# Nonpolar and charged recognition at a site on LolA

The binding site on LolA, a bacterial lipoprotein carrier, posed a problem of mixed chemistry. Aromatic and aliphatic side chains lay alongside acids and hydroxyl groups, so a partner had to cover nonpolar surface without stranding polar atoms. The binder studied here was a helical miniprotein of 71 residues.

Target sequence: MIFLITLVFVSSNPQVSIEHLKNKDFQVDFTERISYENSNIVDTFSGTLIRTDKTIEMQVEYPDKTVYRLKGDTLWTYSPESGDSSCDVIPGVYKWLDFSYILNDSVFKVILDYQNSLITILPRDTLSQFKEAHLILRDSLVKELEIKLEDRSIYFEFSNWRFL

Starting binder: MRDFKEEFQRALRKMRREVRKNPDNPAFKKAFRRFEHFADLLLIFTPPKDRDEAYEFLLRRLERLARKYAR

Folding the sequences together gives this model.
Amino acid sequence: MIFLITLVFVSSNPQVSIEHLKNKDFQVDFTERISYENSNIVDTFSGTLIRTDKTIEMQVEYPDKTVYRLKGDTLWTYSPESGDSSCDVIPGVYKWLDFSYILNDSVFKVILDYQNSLITILPRDTLSQFKEAHLILRDSLVKELEIKLEDRSIYFEFSNWRFL
Amino acid sequence: MRDFKEEFQRALRKMRREVRKNPDNPAFKKAFRRFEHFADLLLIFTPPKDRDEAYEFLLRRLERLARKYAR
């Protein structure tokens, strides 16, 4: 069968599929580090990010347990340690947790660098809080997300990807 | 004329000072760290047209935290 030759030509074409990140339900573990320009302090967070049925949930486990659950414009927050909960209608916040949003080239300038398995996200507005963001891919999975701001950098590392 | 960003930044600096004044209240420090993390993630990707609303929302959440811990 000659499909192997055809696959070689297709695979030599710089093609990185990100549609599963936009459209599929998933669960992934994360660590997050925030490095500040004027300090040796590094803030660290870790937990699990879950997308199911258009609900995005961030379960922070370290340093303190907190659950953020977003569906539509409604954010539910819960702190297991205190039992506090709240439900608020908020604009914009759910979008940072959703890869379909940050990879939307109508909202941001999305630059695919197939040779380096890198996606660069640039704001389309000079008043934006972030300067640039980078997704580093390994085996078509997001392994790292770096977000550069004026005074700090935020680094996510993702592990244990499971598509549901 | 209201500047929600400046109001939020001023309130944030005040709260940071209040947390430092109460080093033997770890619940307060933890709650403020959670708030700072949440606020940071909210604002990073918020488009400019929605920022005043985001800051106003964050101010309300910060005031709620202050009523609980700062006295």

All structures were models, and every effect on binding was a prediction drawn from them. Each step was compared with the incumbent, the best design up to that point.

## The acidic edge and the hydrophobic pocket

Once the binder's Arg64 was changed to Tyr, the predicted binding became weaker. On the third helix, the arginine had formed a salt bridge with the target's Asp88, whereas the tyrosine only grazed the target's Asp84. A neutral ring was probably a poor partner for this acidic edge, and the mutation was dropped.

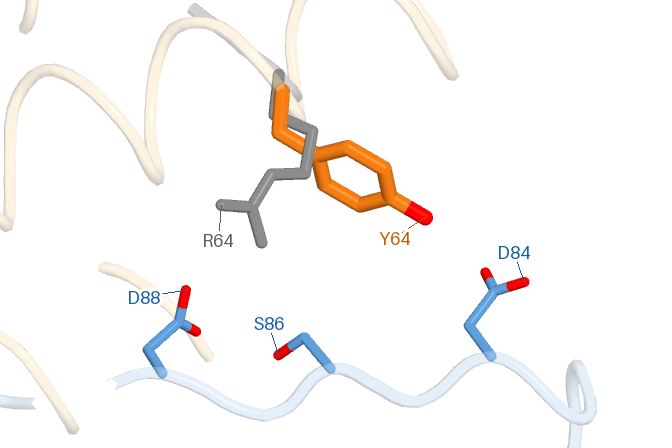
Arg64 to Tyr near the target's Asp84, Ser86 and Asp88, with the old side chain gray, the new one orange and target residues blue. Dashes in these pictures mark polar contacts in a single prediction; only those that persist from model to model count as bonds in the text.

Phe45 to Tyr, in the loop after the binder's second helix, was predicted to be strongly affinity-reducing. The phenylalanine had nestled against the target's Ile102, Phe108, Phe130 and Ile147, with a backbone hydrogen bond to Tyr101. The variant could not be placed reliably and was discarded. Its hydroxyl may have been too bulky or polar for this pocket.

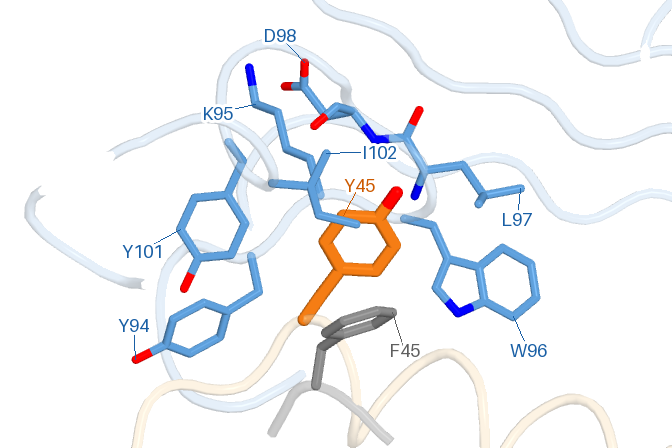
Binder Phe45 to Tyr, with the target's Trp96, Tyr101 and Ile102.

Arg61 to His, on the binder's third helix, seemed to diminish the modelled affinity. Arginine had made a hydrogen bond to the target's Thr77 and a salt bridge with Asp88. Histidine, shorter and mostly uncharged, merely brushed Ser86 and Asp88. New packing by the binder's Ile44 and Asp50 apparently did not compensate, and arginine stayed.

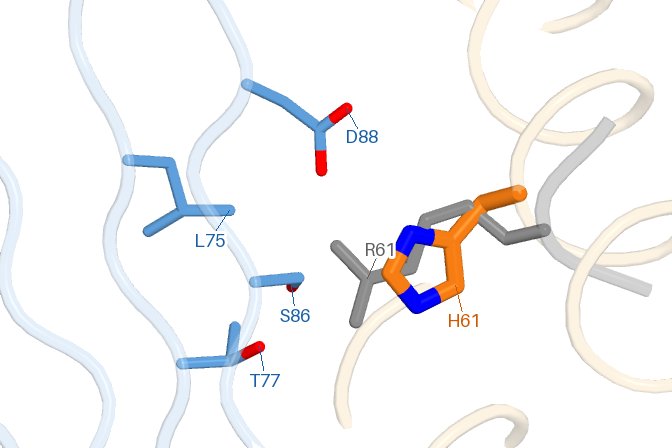
Arg61 to His, with the target's Thr77, Ser86 and Asp88.

With Phe45 changed to Leu, the binder was expected to bind far more weakly. The ring's contacts in the pocket gave way to an uncertain binding mode. Since leucine is also nonpolar, the pocket probably required a particular size and shape as well. The starting design remained the incumbent.

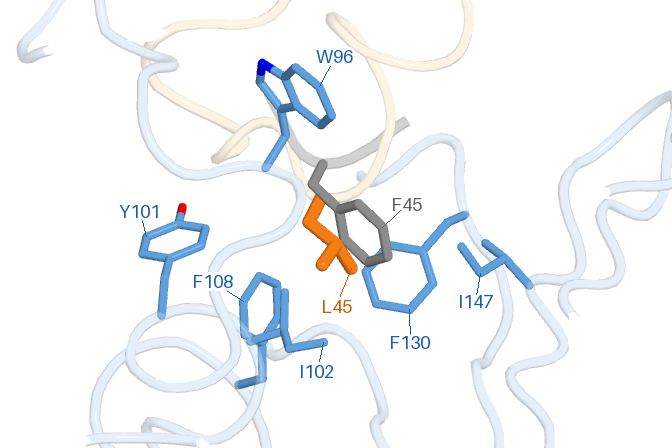
Binder Phe45 to Leu, with the target's Ile102, Phe108, Phe130 and Ile147.

## The second helix and the surfaces around it

Pro26 to Ile, early in the binder's second helix, was computed to be affinity-enhancing. Neither residue made lasting contact with LolA, so the contacts did not explain the gain. This variant became the incumbent.

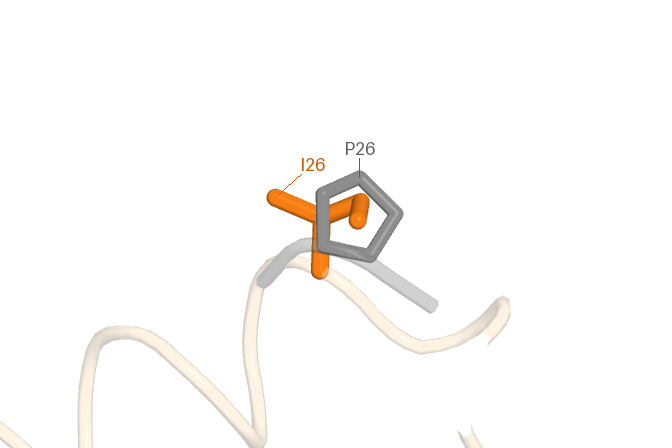
Pro26 to Ile, with no target residue close enough to be drawn.

Arg33 to Tyr, further along that helix, appeared to leave the predicted affinity intact. Arginine had rested on the target's Pro63 and formed a salt bridge with Asp64. Tyrosine still touched Pro63, packed against the target's Asp43 and Phe45, and hydrogen-bonded to Asp43, while the binder's Pro48 lost its contact with Leu127. The exchange was apparently an even one and was not adopted.

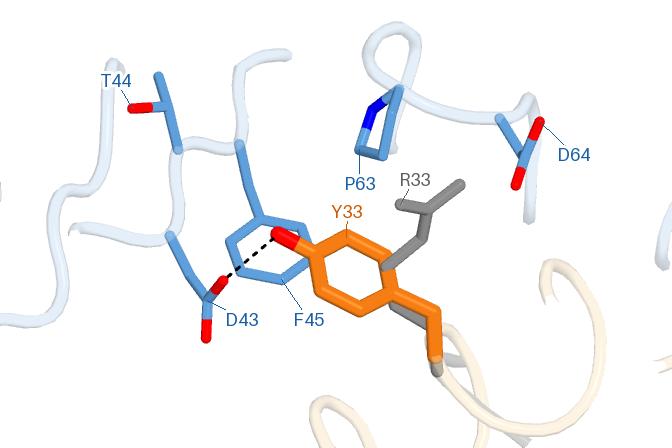
Arg33 to Tyr, with the target's Asp43, Phe45, Pro63 and Asp64.

When the binder's Phe45 to Lys and Arg64 to Trp were introduced together, the modelled binding became much weaker. The pair removed both the ring in the pocket and a salt bridge to the target's Asp88, and no dependable arrangement emerged. Burying a lysine would be costly, but this step could not separate the two effects. Both mutations were dropped.

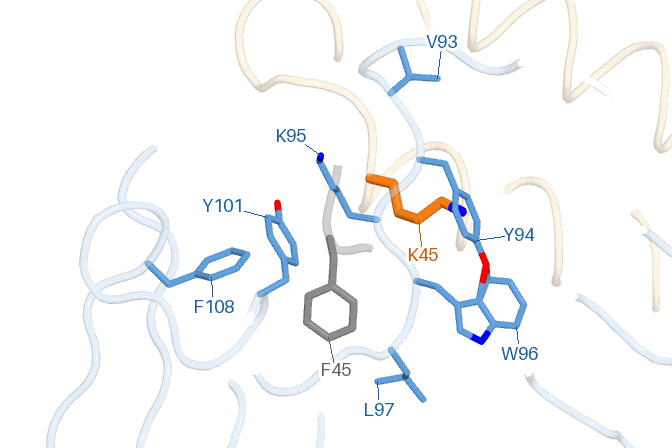
Binder Phe45 to Lys, laid onto the earlier design's pose, with the target's Trp96, Tyr101 and Phe108.

The binder pair Arg33 to Ala and Arg61 to Ser was predicted to be sharply affinity-reducing. The arginines had formed salt bridges with the target's Asp64 and Asp88, respectively, and without them the binder's position became uncertain. Short, neutral side chains presumably could not replace those interactions, although each mutation's share was unknown. Neither was kept.

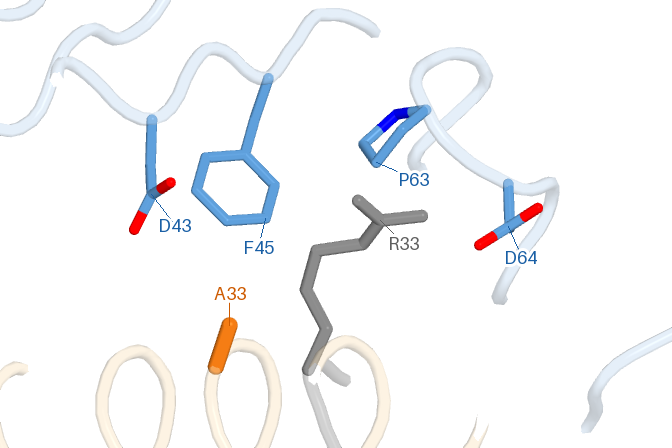
Arg33 to Ala, with the target's Asp43, Phe45, Pro63 and Asp64.

The binder's Phe45 to Met, combined with Glu53 to Lys on the third helix, seemed to diminish the computed affinity greatly. Methionine touched the target's Trp96, Tyr101, Ile102 and Phe108, but lost Phe130, Ile147 and the backbone hydrogen bond. Residue 53 moved from the target's Val93 to Pro91. Poorer filling of the pocket would fit the earlier steps, though the charge reversal could also have contributed. The incumbent stood.

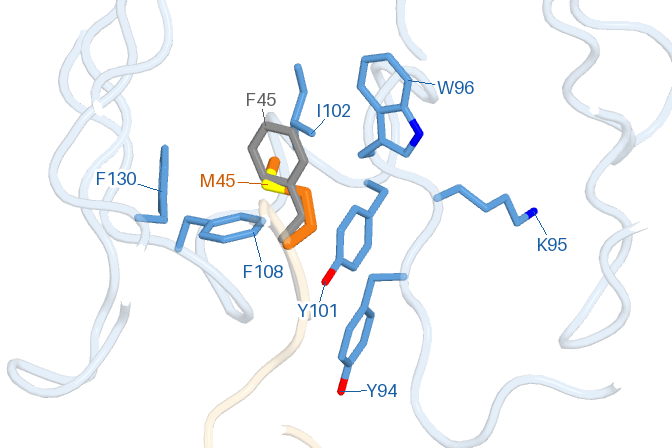
Binder Phe45 to Met, with the target's Trp96, Tyr101, Ile102, Phe108 and Phe130.

## The second helix along the target's strands

Once the binder's Ile44 became Leu, at the end of the second helix, the predicted binding weakened. Isoleucine had lain against the target's Phe130, Ile147 and Ile154, while leucine met Ile147 and Leu149. The binder's Arg34 also lost its packing on Asp64. Because the two side chains are isomers, the position of the branch probably mattered. Isoleucine was retained.

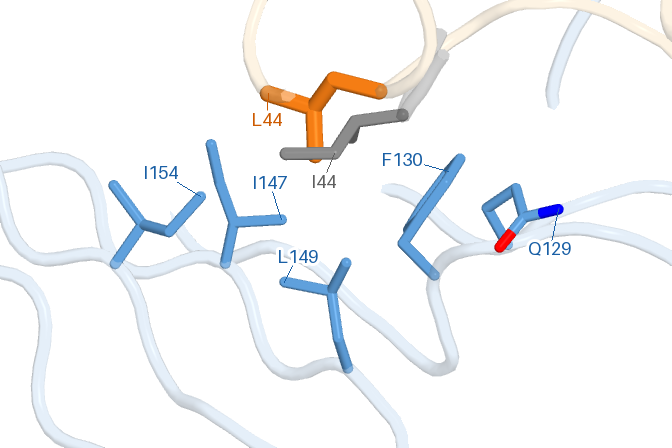
Ile44 to Leu, with the target's Phe130, Ile147, Leu149 and Ile154.

Leu42 to Val, on the same helix, was affinity-neutral in the model. Both residues packed against the target's Tyr94, suggesting that a smaller aliphatic group sufficed. Elsewhere, the binder's Arg51 gained a salt bridge with Asp125, while its Arg34 and Pro48 lost contacts with Tyr68 and Leu127. The incumbent was unchanged.

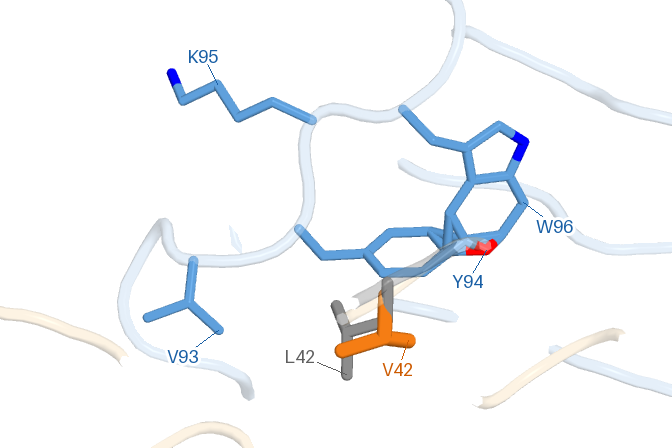
Leu42 to Val, with the target's Val93, Tyr94, Lys95 and Trp96.

Arg34 to Tyr, also on the second helix, appeared to cut the predicted affinity severely. Arginine had packed on the target's Asp64 and Thr66, with a backbone hydrogen bond to Tyr68. Tyrosine spread further, onto the target's Phe45, Val60 and Pro63, and hydrogen-bonded to the Asp64 backbone. However, the binder's Lys30 lost its salt bridge with Glu81, and its Arg33 left Pro63 and Asp64 for Asp43. The ring may have gained surface by disturbing its neighbours' charge pairs, and it was rejected.

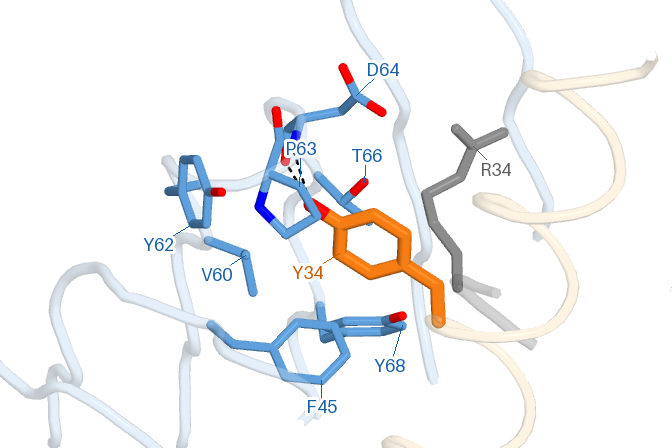
Arg34 to Tyr, with the target's Phe45, Val60, Pro63, Asp64, Thr66 and Tyr68.

With Phe38 to Leu on the second helix and Thr46 to Val in the following loop, the binder was expected to bind more tightly. Leucine kept the contacts with the target's Tyr68 and Leu75 but gave up Trp96, which the binder's Leu42 now reached. Threonine had only skimmed the target's Val93, whereas valine packed on Tyr94. The binder's Ala54 also gained packing and a backbone hydrogen bond there, though its Arg34 and Phe57 lost packing on Asp64 and Asp88. Closer nonpolar contact around Tyr94 was a plausible cause, but neither mutation was tested alone. Both entered the incumbent.

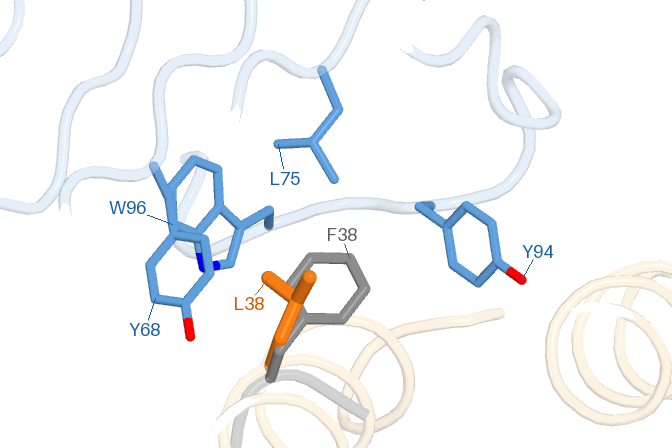
Phe38 to Leu, with the target's Tyr68, Leu75, Tyr94 and Trp96.

Asp40 to Asn, on the binder's second helix, was predicted to be affinity-neutral. A salt bridge with the target's Arg152 became a hydrogen bond, and the binder's Phe45 lost contact with Ile147. A polar partner for Arg152 apparently served as well as a charged one. Aspartate stayed.

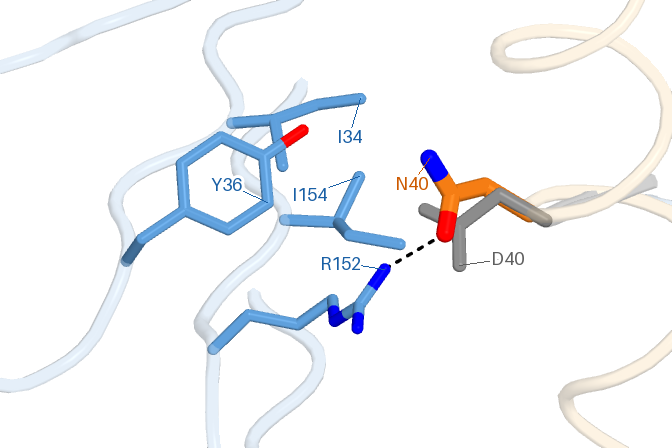
Asp40 to Asn, with the target's Ile34, Tyr36, Arg152 and Ile154.

## Where the loop meets the third helix

Asp50 to Pro, in the binder's loop, seemed to leave the modelled affinity intact. Both residues rested on the target's Val93, a contact that needed no charge. The binder's Phe57 and Arg61 gained contacts with Asp88 and Ser86, while its Leu42 and Leu58 lost Trp96 and Tyr94. The mutation was not carried forward.

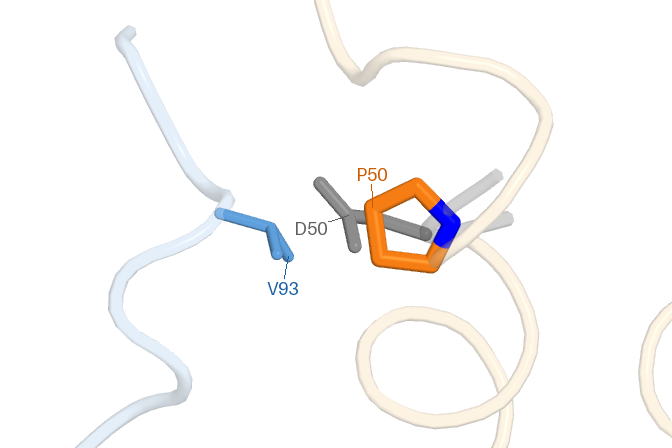
Asp50 to Pro beside the target's Val93.

Once Arg51 to Glu was introduced at the start of the third helix, the binder's predicted grip tightened. Arginine had hydrogen-bonded to the backbone of the target's Leu127, while glutamate packed against Ser128 and hydrogen-bonded to it. The binder's Leu38 reached Trp96, and its Asp40 gained packing on Ile34 and a hydrogen bond to Tyr36. The binder's Lys30, Phe45 and Pro48 lost a salt bridge with Asp64 and packing on Ile147 and Asp125, respectively. A carboxylate may have suited the serine better, although the gain could have come from these wider adjustments. The mutation was kept.

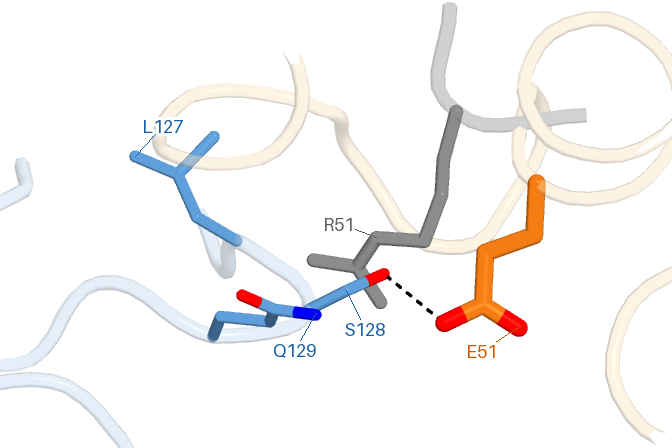
Arg51 to Glu, with the target's Leu127, Ser128 and Gln129.

## The interface as a whole

The best design carried Pro26 to Ile, Phe38 to Leu, Thr46 to Val and Arg51 to Glu. It was predicted to bind far better than the start, through a confidently modelled interface.

Final binder: MRDFKEEFQRALRKMRREVRKNPDNIAFKKAFRRFEHLADLLLIFVPPKDEDEAYEFLLRRLERLARKYAR

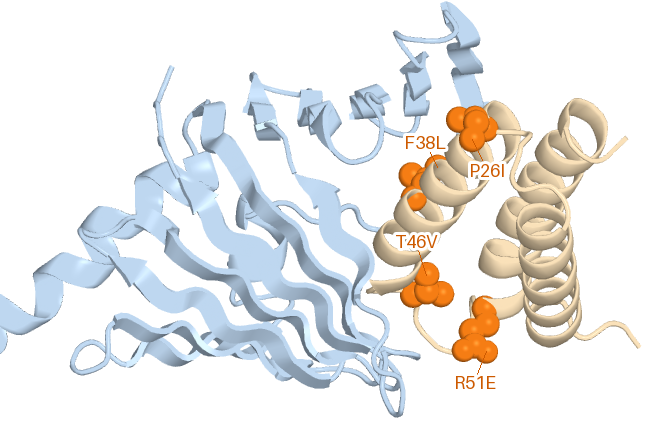
The final complex, with the target pale blue, the binder pale orange and the side chains that differ from the start as orange spheres.

The predictions favored a closely fitted nonpolar center: phenylalanine at binder position 45, among the target's Tyr101, Ile102, Phe108 and Phe130, with isoleucine beside it at 44. The binder's Leu38 and Val46 were favored as a pair near the target's Trp96 and Tyr94, and Ile26 for reasons the contacts did not reveal. Among polar positions, the models preferred arginine at binder 61 and 64 facing the target's Asp88, arginine at 34, and glutamate at 51 beside the target's Ser128. Binder positions 33, 40, 42 and 50 tolerated tyrosine, asparagine, valine and proline, respectively. The predictions argued against replacing the ring at 45, moving the branch at 44, removing positive charge from opposite Asp88, or adding an aromatic group at 34.